# Questions about a minibinder for CutA

A phenylalanine sits in a loop of our target, the divalent-cation tolerance protein CutA from an Elusimicrobiota bacterium, just beyond a helix bearing acidic and aromatic side chains. What should a 72-residue minibinder offer this surface?

Target sequence: MENRYCVCLITAADKNQANKIAEILVEQRLAACVNIIPQIKSIYRWQEKIEKSEEFLLIAKTRSKLSKDIIRAVKEKHTYSVPEVIFTSIEDGSEEYLDWLGANTLFSSNIAPDKEDKSK

Starting binder: QPRRRRRSGDGGDDEDESEFAQDFLYSADRALRRRLSREDLREMRGLIIRFLRRRPHSQEAKRLLREVRRLL

Folding the sequences together gives this model.
Amino acid sequence: MENRYCVCLITAADKNQANKIAEILVEQRLAACVNIIPQIKSIYRWQEKIEKSEEFLLIAKTRSKLSKDIIRAVKEKHTYSVPEVIFTSIEDGSEEYLDWLGANTLFSSNIAPDKEDKSK
Amino acid sequence: QPRRRRRSGDGGDDEDESEFAQDFLYSADRALRRRLSREDLREMRGLIIRFLRRRPHSQEAKRLLREVRRLL
Repeated sequence: MENRYCVCLITAADKNQANKIAEILVEQRLAACVNIIPQIKSIYRWQEKIEKSEEFLLIAKTRSKLSKDIIRAVKEKHTYSVPEVIFTSIEDGSEEYLDWLGANTLFSSNIAPDKEDKSK
Repeated sequence: QPRRRRRSGDGGDDEDESEFAQDFLYSADRALRRRLSREDLREMRGLIIRFLRRRPHSQEAKRLLREVRRLL
């Protein structure tokens, strides 16, 4: 059975970028909730050297069907040149929470928000 | 999301679940005001049925279920 919900892990370079990404994902209903974990340490090999940096980790709870829209939103608005945006399925969880997650994210694979908007 | 972490054994639990439940119902109602595909309506129906299994006396959820079924 295909999992309907997933966790999206996003790495941001600094606090301002992390906040902007999290706010946009929730405002556009691309995620029901985003946790921001500051001060993670990233260690990786780059051009045959070990690099270390301090970054931010975002944990977004969302629908699996929104993954392409999330990747696009992250790349367009507040991205590294190659942002880390990866997904893992939620196999199980608190039923009431997961239902709330579903009600608070966009339905449909054709996700066009209402016209921008409301009023302005 | 503001949630209590711990509750007394009295109406505190009911109050917090009521607020969480009300947020679900508000969000479901707003989603139904948009144009949803039949596939999305079937998914919404499932969310509401599970909600009613947890809260069988919710008149708001019963109304929403009737609305989803009407749109299908």

That phenylalanine is the target's Phe107, and both binder helices touch it. Helix 1 also lies against the target's Trp100, while helix 2 brings arginines to the target's Glu95 and Asp99.

All structures here are predicted, and the binding outcomes are computed from them, not measured. Each variant carries swaps in the template, the best binder so far. Residues belong to the binder unless assigned to the target.

## 1. Positions 47 and 54

Problem: How does swapping leucine 47 to lysine and arginine 54 to alanine stack up against the template?

Solution: Far behind in predicted binding. In the template's helix 2, Leu47 rests against target Asp99 and Phe107, and Arg54 forms salt bridges with target Glu95 and Asp99. The variant cannot be placed reliably, and either swap could be responsible.

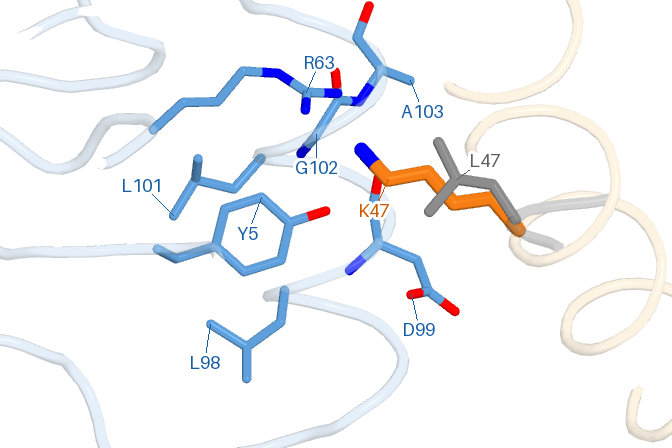
Leucine 47 to lysine, overlaid on the template's pose, with the old side chain gray, the new orange, and target residues including Arg63 and Asp99 blue. Throughout, dashed lines are the polar contacts of just the one model drawn; the text goes by what most predictions agree on, which may be fewer bonds.

## 2. Position 53

Problem: Before arginine 53 to methionine goes on an order sheet, does it hurt binding?

Solution: No, it is predicted to be essentially neutral. Neither side chain at this helix 2 position touches the target consistently, which probably explains the indifference. The template stays.

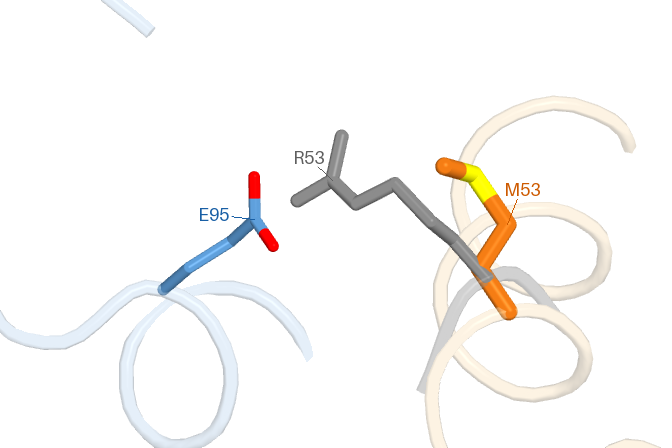
Arginine 53 to methionine, with target Glu95.

## 3. Position 40

Problem: Could you tell me whether aspartate 40 to isoleucine loses or gains affinity?

Solution: It loses predicted affinity heavily. Asp40, in helix 2, leans on target Phe107 and Ser108 and hydrogen-bonds to the latter's backbone. Isoleucine's side chain cannot make that bond, which may be why no convincing complex emerges.

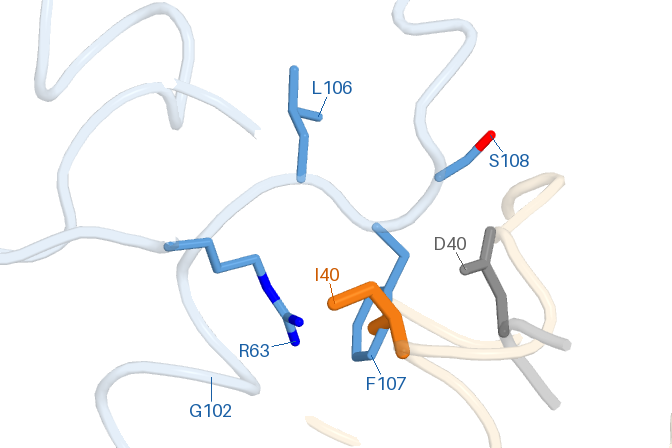
Aspartate 40 to isoleucine, overlaid on the template's pose, with target Phe107 and Ser108.

## 4. Position 27

Problem: Where does serine 27 to threonine stand against the template?

Solution: Behind it in predicted binding. Ser27, in helix 1, touches target Ala103 and hydrogen-bonds to target Asn104. Threonine keeps the hydroxyl but adds a methyl group that may fit poorly, though the variant's placement is too uncertain to tell.

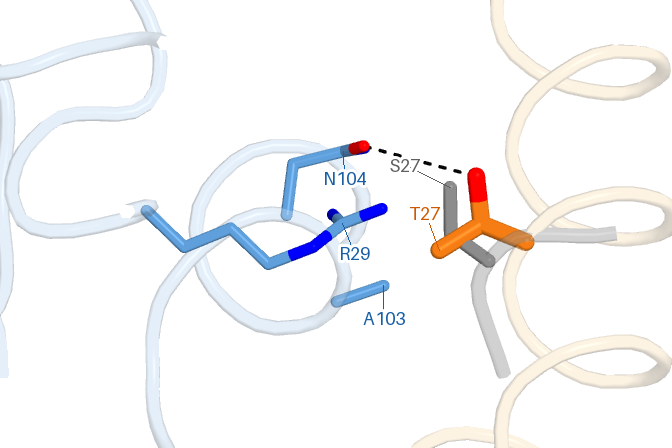
Serine 27 to threonine, with target Arg29, Ala103 and Asn104.

## 5. Positions 1 and 20

Problem: Before we order glutamine 1 to proline with phenylalanine 20 to leucine, does the pair hurt binding?

Solution: Yes, predicted binding suffers. Gln1, at the chain's tip, only grazes target Tyr97, whereas Phe20, in helix 1, lies against target Glu96, Tyr97 and Trp100. With paired swaps and no dependable bound structure, we cannot divide the blame.

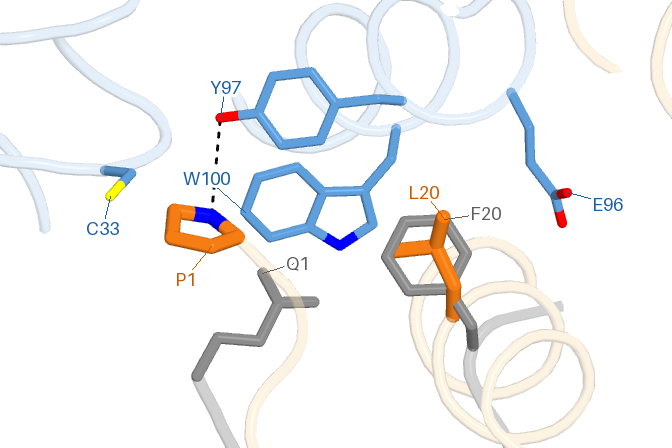
Glutamine 1 to proline and phenylalanine 20 to leucine, with target Tyr97 and Trp100.

## 6. Position 23

Problem: Does aspartate 23 to tyrosine lose or gain affinity?

Solution: It loses a great deal of predicted affinity. Asp23, in helix 1, hydrogen-bonds to target Trp100. The variant finds no clear binding position, perhaps because a tyrosine ring is too bulky here.

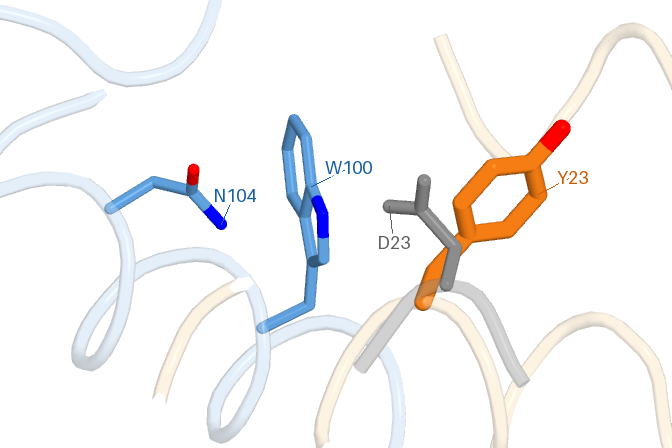
Aspartate 23 to tyrosine, with target Trp100 and Asn104.

## 7. Position 23

Problem: How does aspartate 23 to serine compare with the template?

Solution: It comes out ahead in predicted binding. Serine keeps the hydrogen bond to target Trp100 with less bulk and no charge. Phe24 now also meets that tryptophan, while Ser27 gains a hydrogen bond to target Arg29 and contact with target Asn104, suggesting that helix 1 settles more snugly. This variant becomes the template.

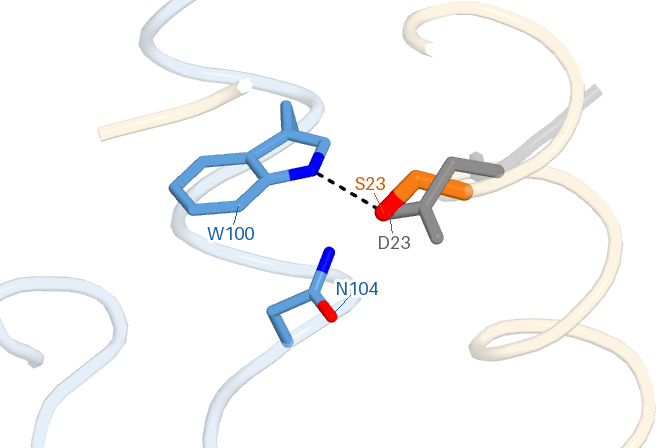
Aspartate 23 to serine, with target Trp100 and Asn104.

## 8. Positions 47 and 50

Problem: If we order leucine 47 to isoleucine with arginine 50 to tyrosine, does binding suffer?

Solution: Yes, severely, in the prediction. The template's Leu47 touches target Asp99 and Ala103, and Arg50 forms a salt bridge with that aspartate, despite lying near the like-charged target Arg4. The variant has no reliable placement. Losing the positive charge could explain this, as could isoleucine's branching near the backbone of helix 2.

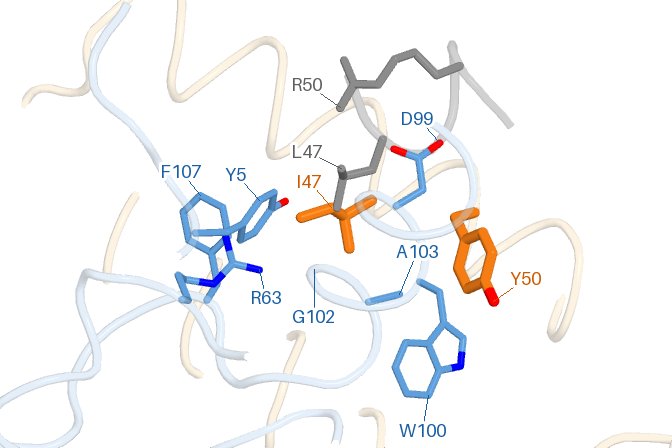
Leucine 47 to isoleucine and arginine 50 to tyrosine, with target Asp99 and Ala103.

## 9. Position 47

Problem: Can anyone tell me whether leucine 47 to methionine loses or gains affinity?

Solution: It gains predicted affinity. Where leucine meets target Asp99 and Ala103, methionine meets target Asp99, Gly102 and Phe107. Its longer, flexible chain seems better suited to spanning the target's helix and loop. Arg54 also picks up a salt bridge with target Glu96, although Ser27 gives up its recently added contacts. Met47 joins the template.

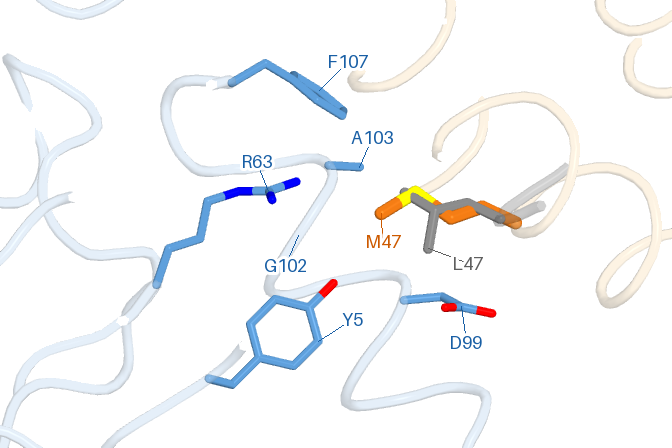
Leucine 47 to methionine, with target Asp99, Gly102 and Phe107.

## 10. Positions 21 and 47

Problem: How does alanine 21 to asparagine with methionine 47 to histidine stack up?

Solution: Far behind the template in predicted binding, with no trustworthy complex. Ala21, in helix 1, has no regular partner on the target, so suspicion falls on putting a rigid, polar ring where Met47 reaches target Phe107. Still, asparagine could also unsettle its helix.

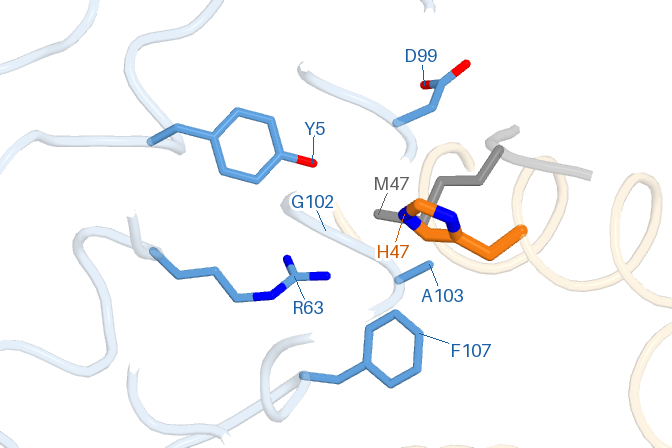
Methionine 47 to histidine, with target Asp99, Gly102 and Phe107.

## 11. Position 20

Problem: Before we order phenylalanine 20 to leucine alone, does it hurt binding?

Solution: No, predicted binding is about level. Leucine keeps contact with target Glu96 and Trp100 but lets go of target Tyr97, which Gln1 now meets. This casts suspicion on the proline in variant 5, although the template has changed since. Phe20 stays.

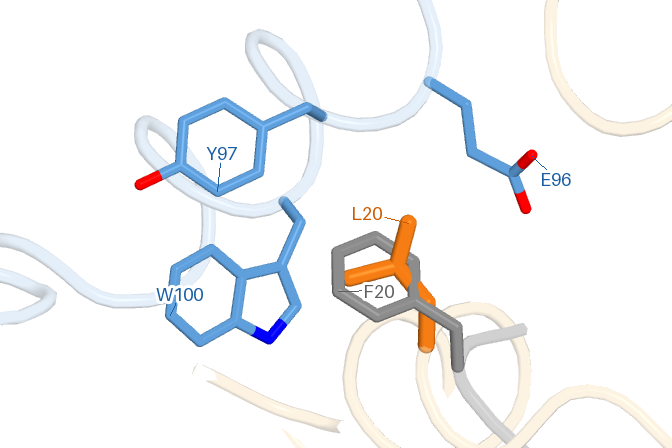
Phenylalanine 20 to leucine, with target Glu96, Tyr97 and Trp100.

## 12. Positions 51 and 55

Problem: Is affinity lost or gained with phenylalanine 51 to histidine and arginine 55 to tyrosine?

Solution: It is predicted to be gained. Arg55, in the loop after helix 2, has no lasting target contact in this template, whereas Tyr55 hydrogen-bonds to target Glu96. Position 51, in helix 2, makes no consistent contact before or after. The new bond is a plausible cause, but neither swap is tested alone. Both enter the template.

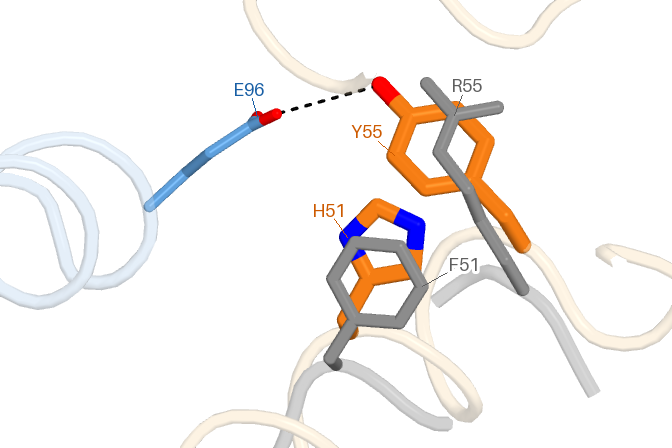
Phenylalanine 51 to histidine and arginine 55 to tyrosine, with target Glu96.

## 13. Position 43

Problem: How does glutamate 43 to alanine fare against the template?

Solution: It falls far behind in predicted binding. Glu43, in helix 2, forms salt bridges with target Arg4 and Arg63 and touches target Phe107, whereas alanine merely brushes target Asn3. Hydrogen bonds from Arg35, Ser37 and Asp40 to the target's Ser108 to Asn110 stretch also disappear, so the damage appears to spread.

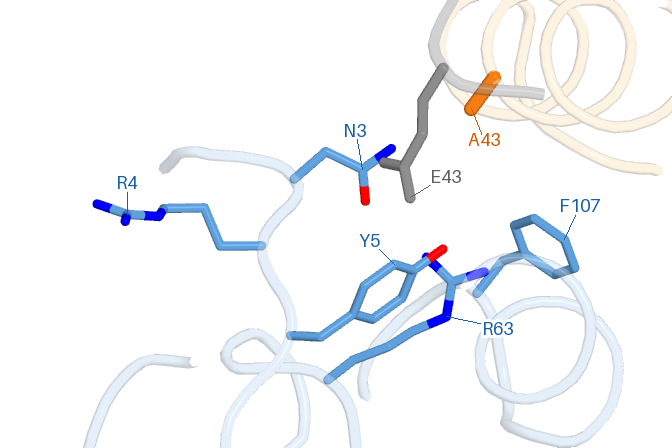
Glutamate 43 to alanine, with target Asn3, Arg4, Arg63 and Phe107.

## 14. Position 43

Problem: Suppose we order glutamate 43 to valine. Does that hurt binding?

Solution: Yes, predicted binding suffers greatly. Valine touches target Asn3 and keeps contact with target Phe107, but cannot form the salt bridges. Together with the alanine result, this suggests that the position needs negative charge and reach, which nonpolar contact does not replace.

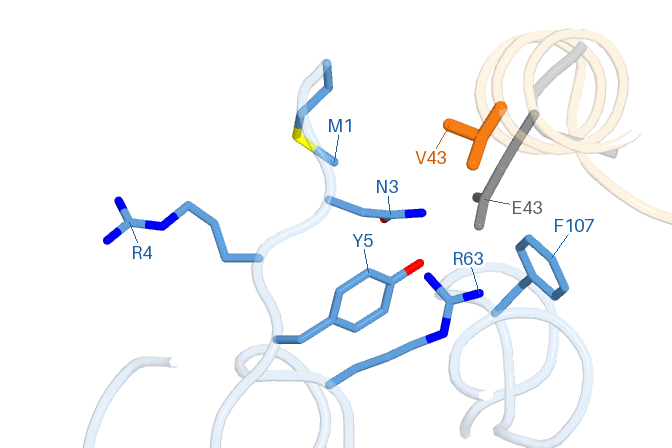
Glutamate 43 to valine, with target Asn3, Arg4, Arg63 and Phe107.

## 15. Positions 18 and 27

Problem: Would you say serine 18 to threonine with serine 27 to lysine loses or gains affinity?

Solution: It loses predicted affinity by a wide margin. Loop position 18 skims target Glu96 either way. Lys27 lies against target Ala103 and Asn104 but lacks serine's hydrogen bond to the latter, making it the likelier, though unproven, cause.

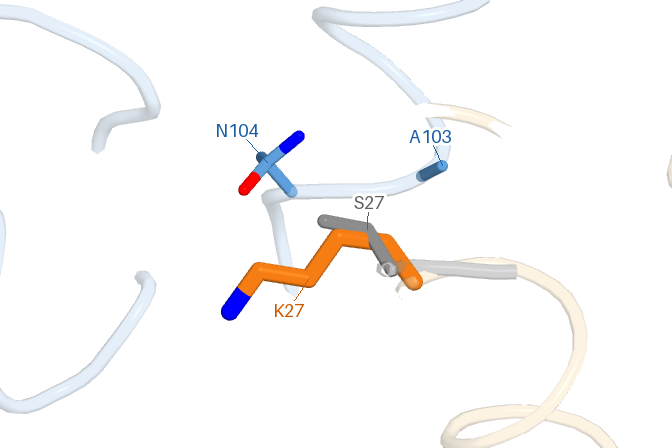
Serine 27 to lysine, with target Ala103 and Asn104.

## 16. Position 23

Problem: How does serine 23 to valine measure up to the template?

Solution: It trails in predicted binding. Valine loses the hydrogen bond to target Trp100 and hardly reaches that residue. Taken with aspartate and tyrosine, it points to a preference for a small hydrogen-bonding side chain.

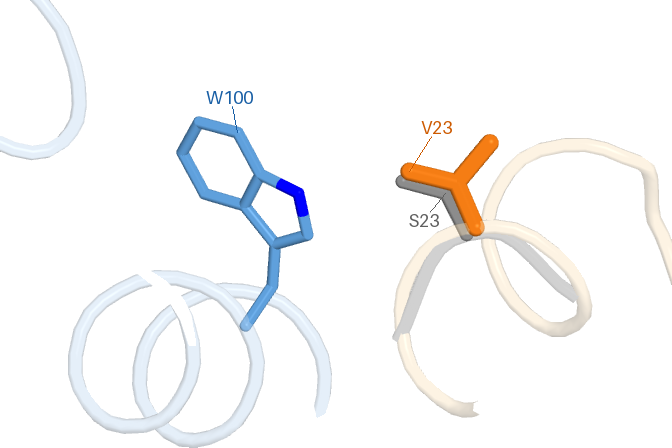
Serine 23 to valine, with target Trp100.

## 17. Position 27

Problem: Before we order serine 27 to threonine on the present template, does it hurt binding?

Solution: Yes, predicted binding drops sharply. Threonine keeps both the contact with target Ala103 and the hydrogen bond to target Asn104, so its own contacts do not explain the drop. One helical turn away, Ala31 loses touch with target Phe107, hinting that the extra methyl shifts helix 1.

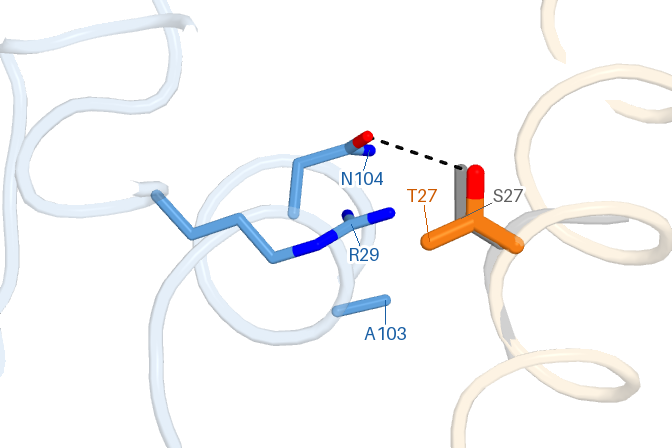
Serine 27 to threonine, with target Arg29, Ala103 and Asn104.

## What does this target want?

The best design is variant 12, which carries aspartate 23 to serine, leucine 47 to methionine, phenylalanine 51 to histidine and arginine 55 to tyrosine. Its interface is modelled with confidence, and its predicted binding is far better than the starting binder's.

Final binder: QPRRRRRSGDGGDDEDESEFAQSFLYSADRALRRRLSREDLREMRGMIIRHLRRYPHSQEAKRLLREVRRLL

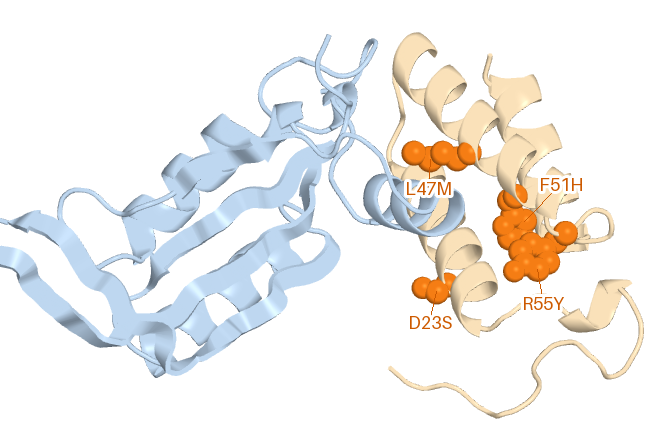
The final complex, with the target pale blue, the binder pale orange, and side chains that differ from the start as orange spheres.

The predictions favor a nonpolar cradle for target Phe107, built from Ala31, Leu36, Met44 and a flexible Met47. Beside it they favor acids: Glu43 for target Arg4 and Arg63, and Asp40 for hydrogen bonds to target Ser108 and Ser109. The target's acidic Glu95, Glu96 and Asp99 are met by Arg50, Arg54 and Tyr55, though no variant isolates their contributions.

Along helix 1, the predictions favor large nonpolar side chains against target Trp100, here Phe20 and Phe24, with leucine tolerated at 20. They also favor small serines at 23 and 27, hydrogen-bonded to target Trp100 and Asn104.

They disfavor nonpolar replacements at 40 or 43 and added bulk at 23 or 27, where even threonine appears too much for the latter. Lysine, isoleucine or histidine at 47, and removal of Arg50 or Arg54, also look risky, although that evidence comes only from paired swaps.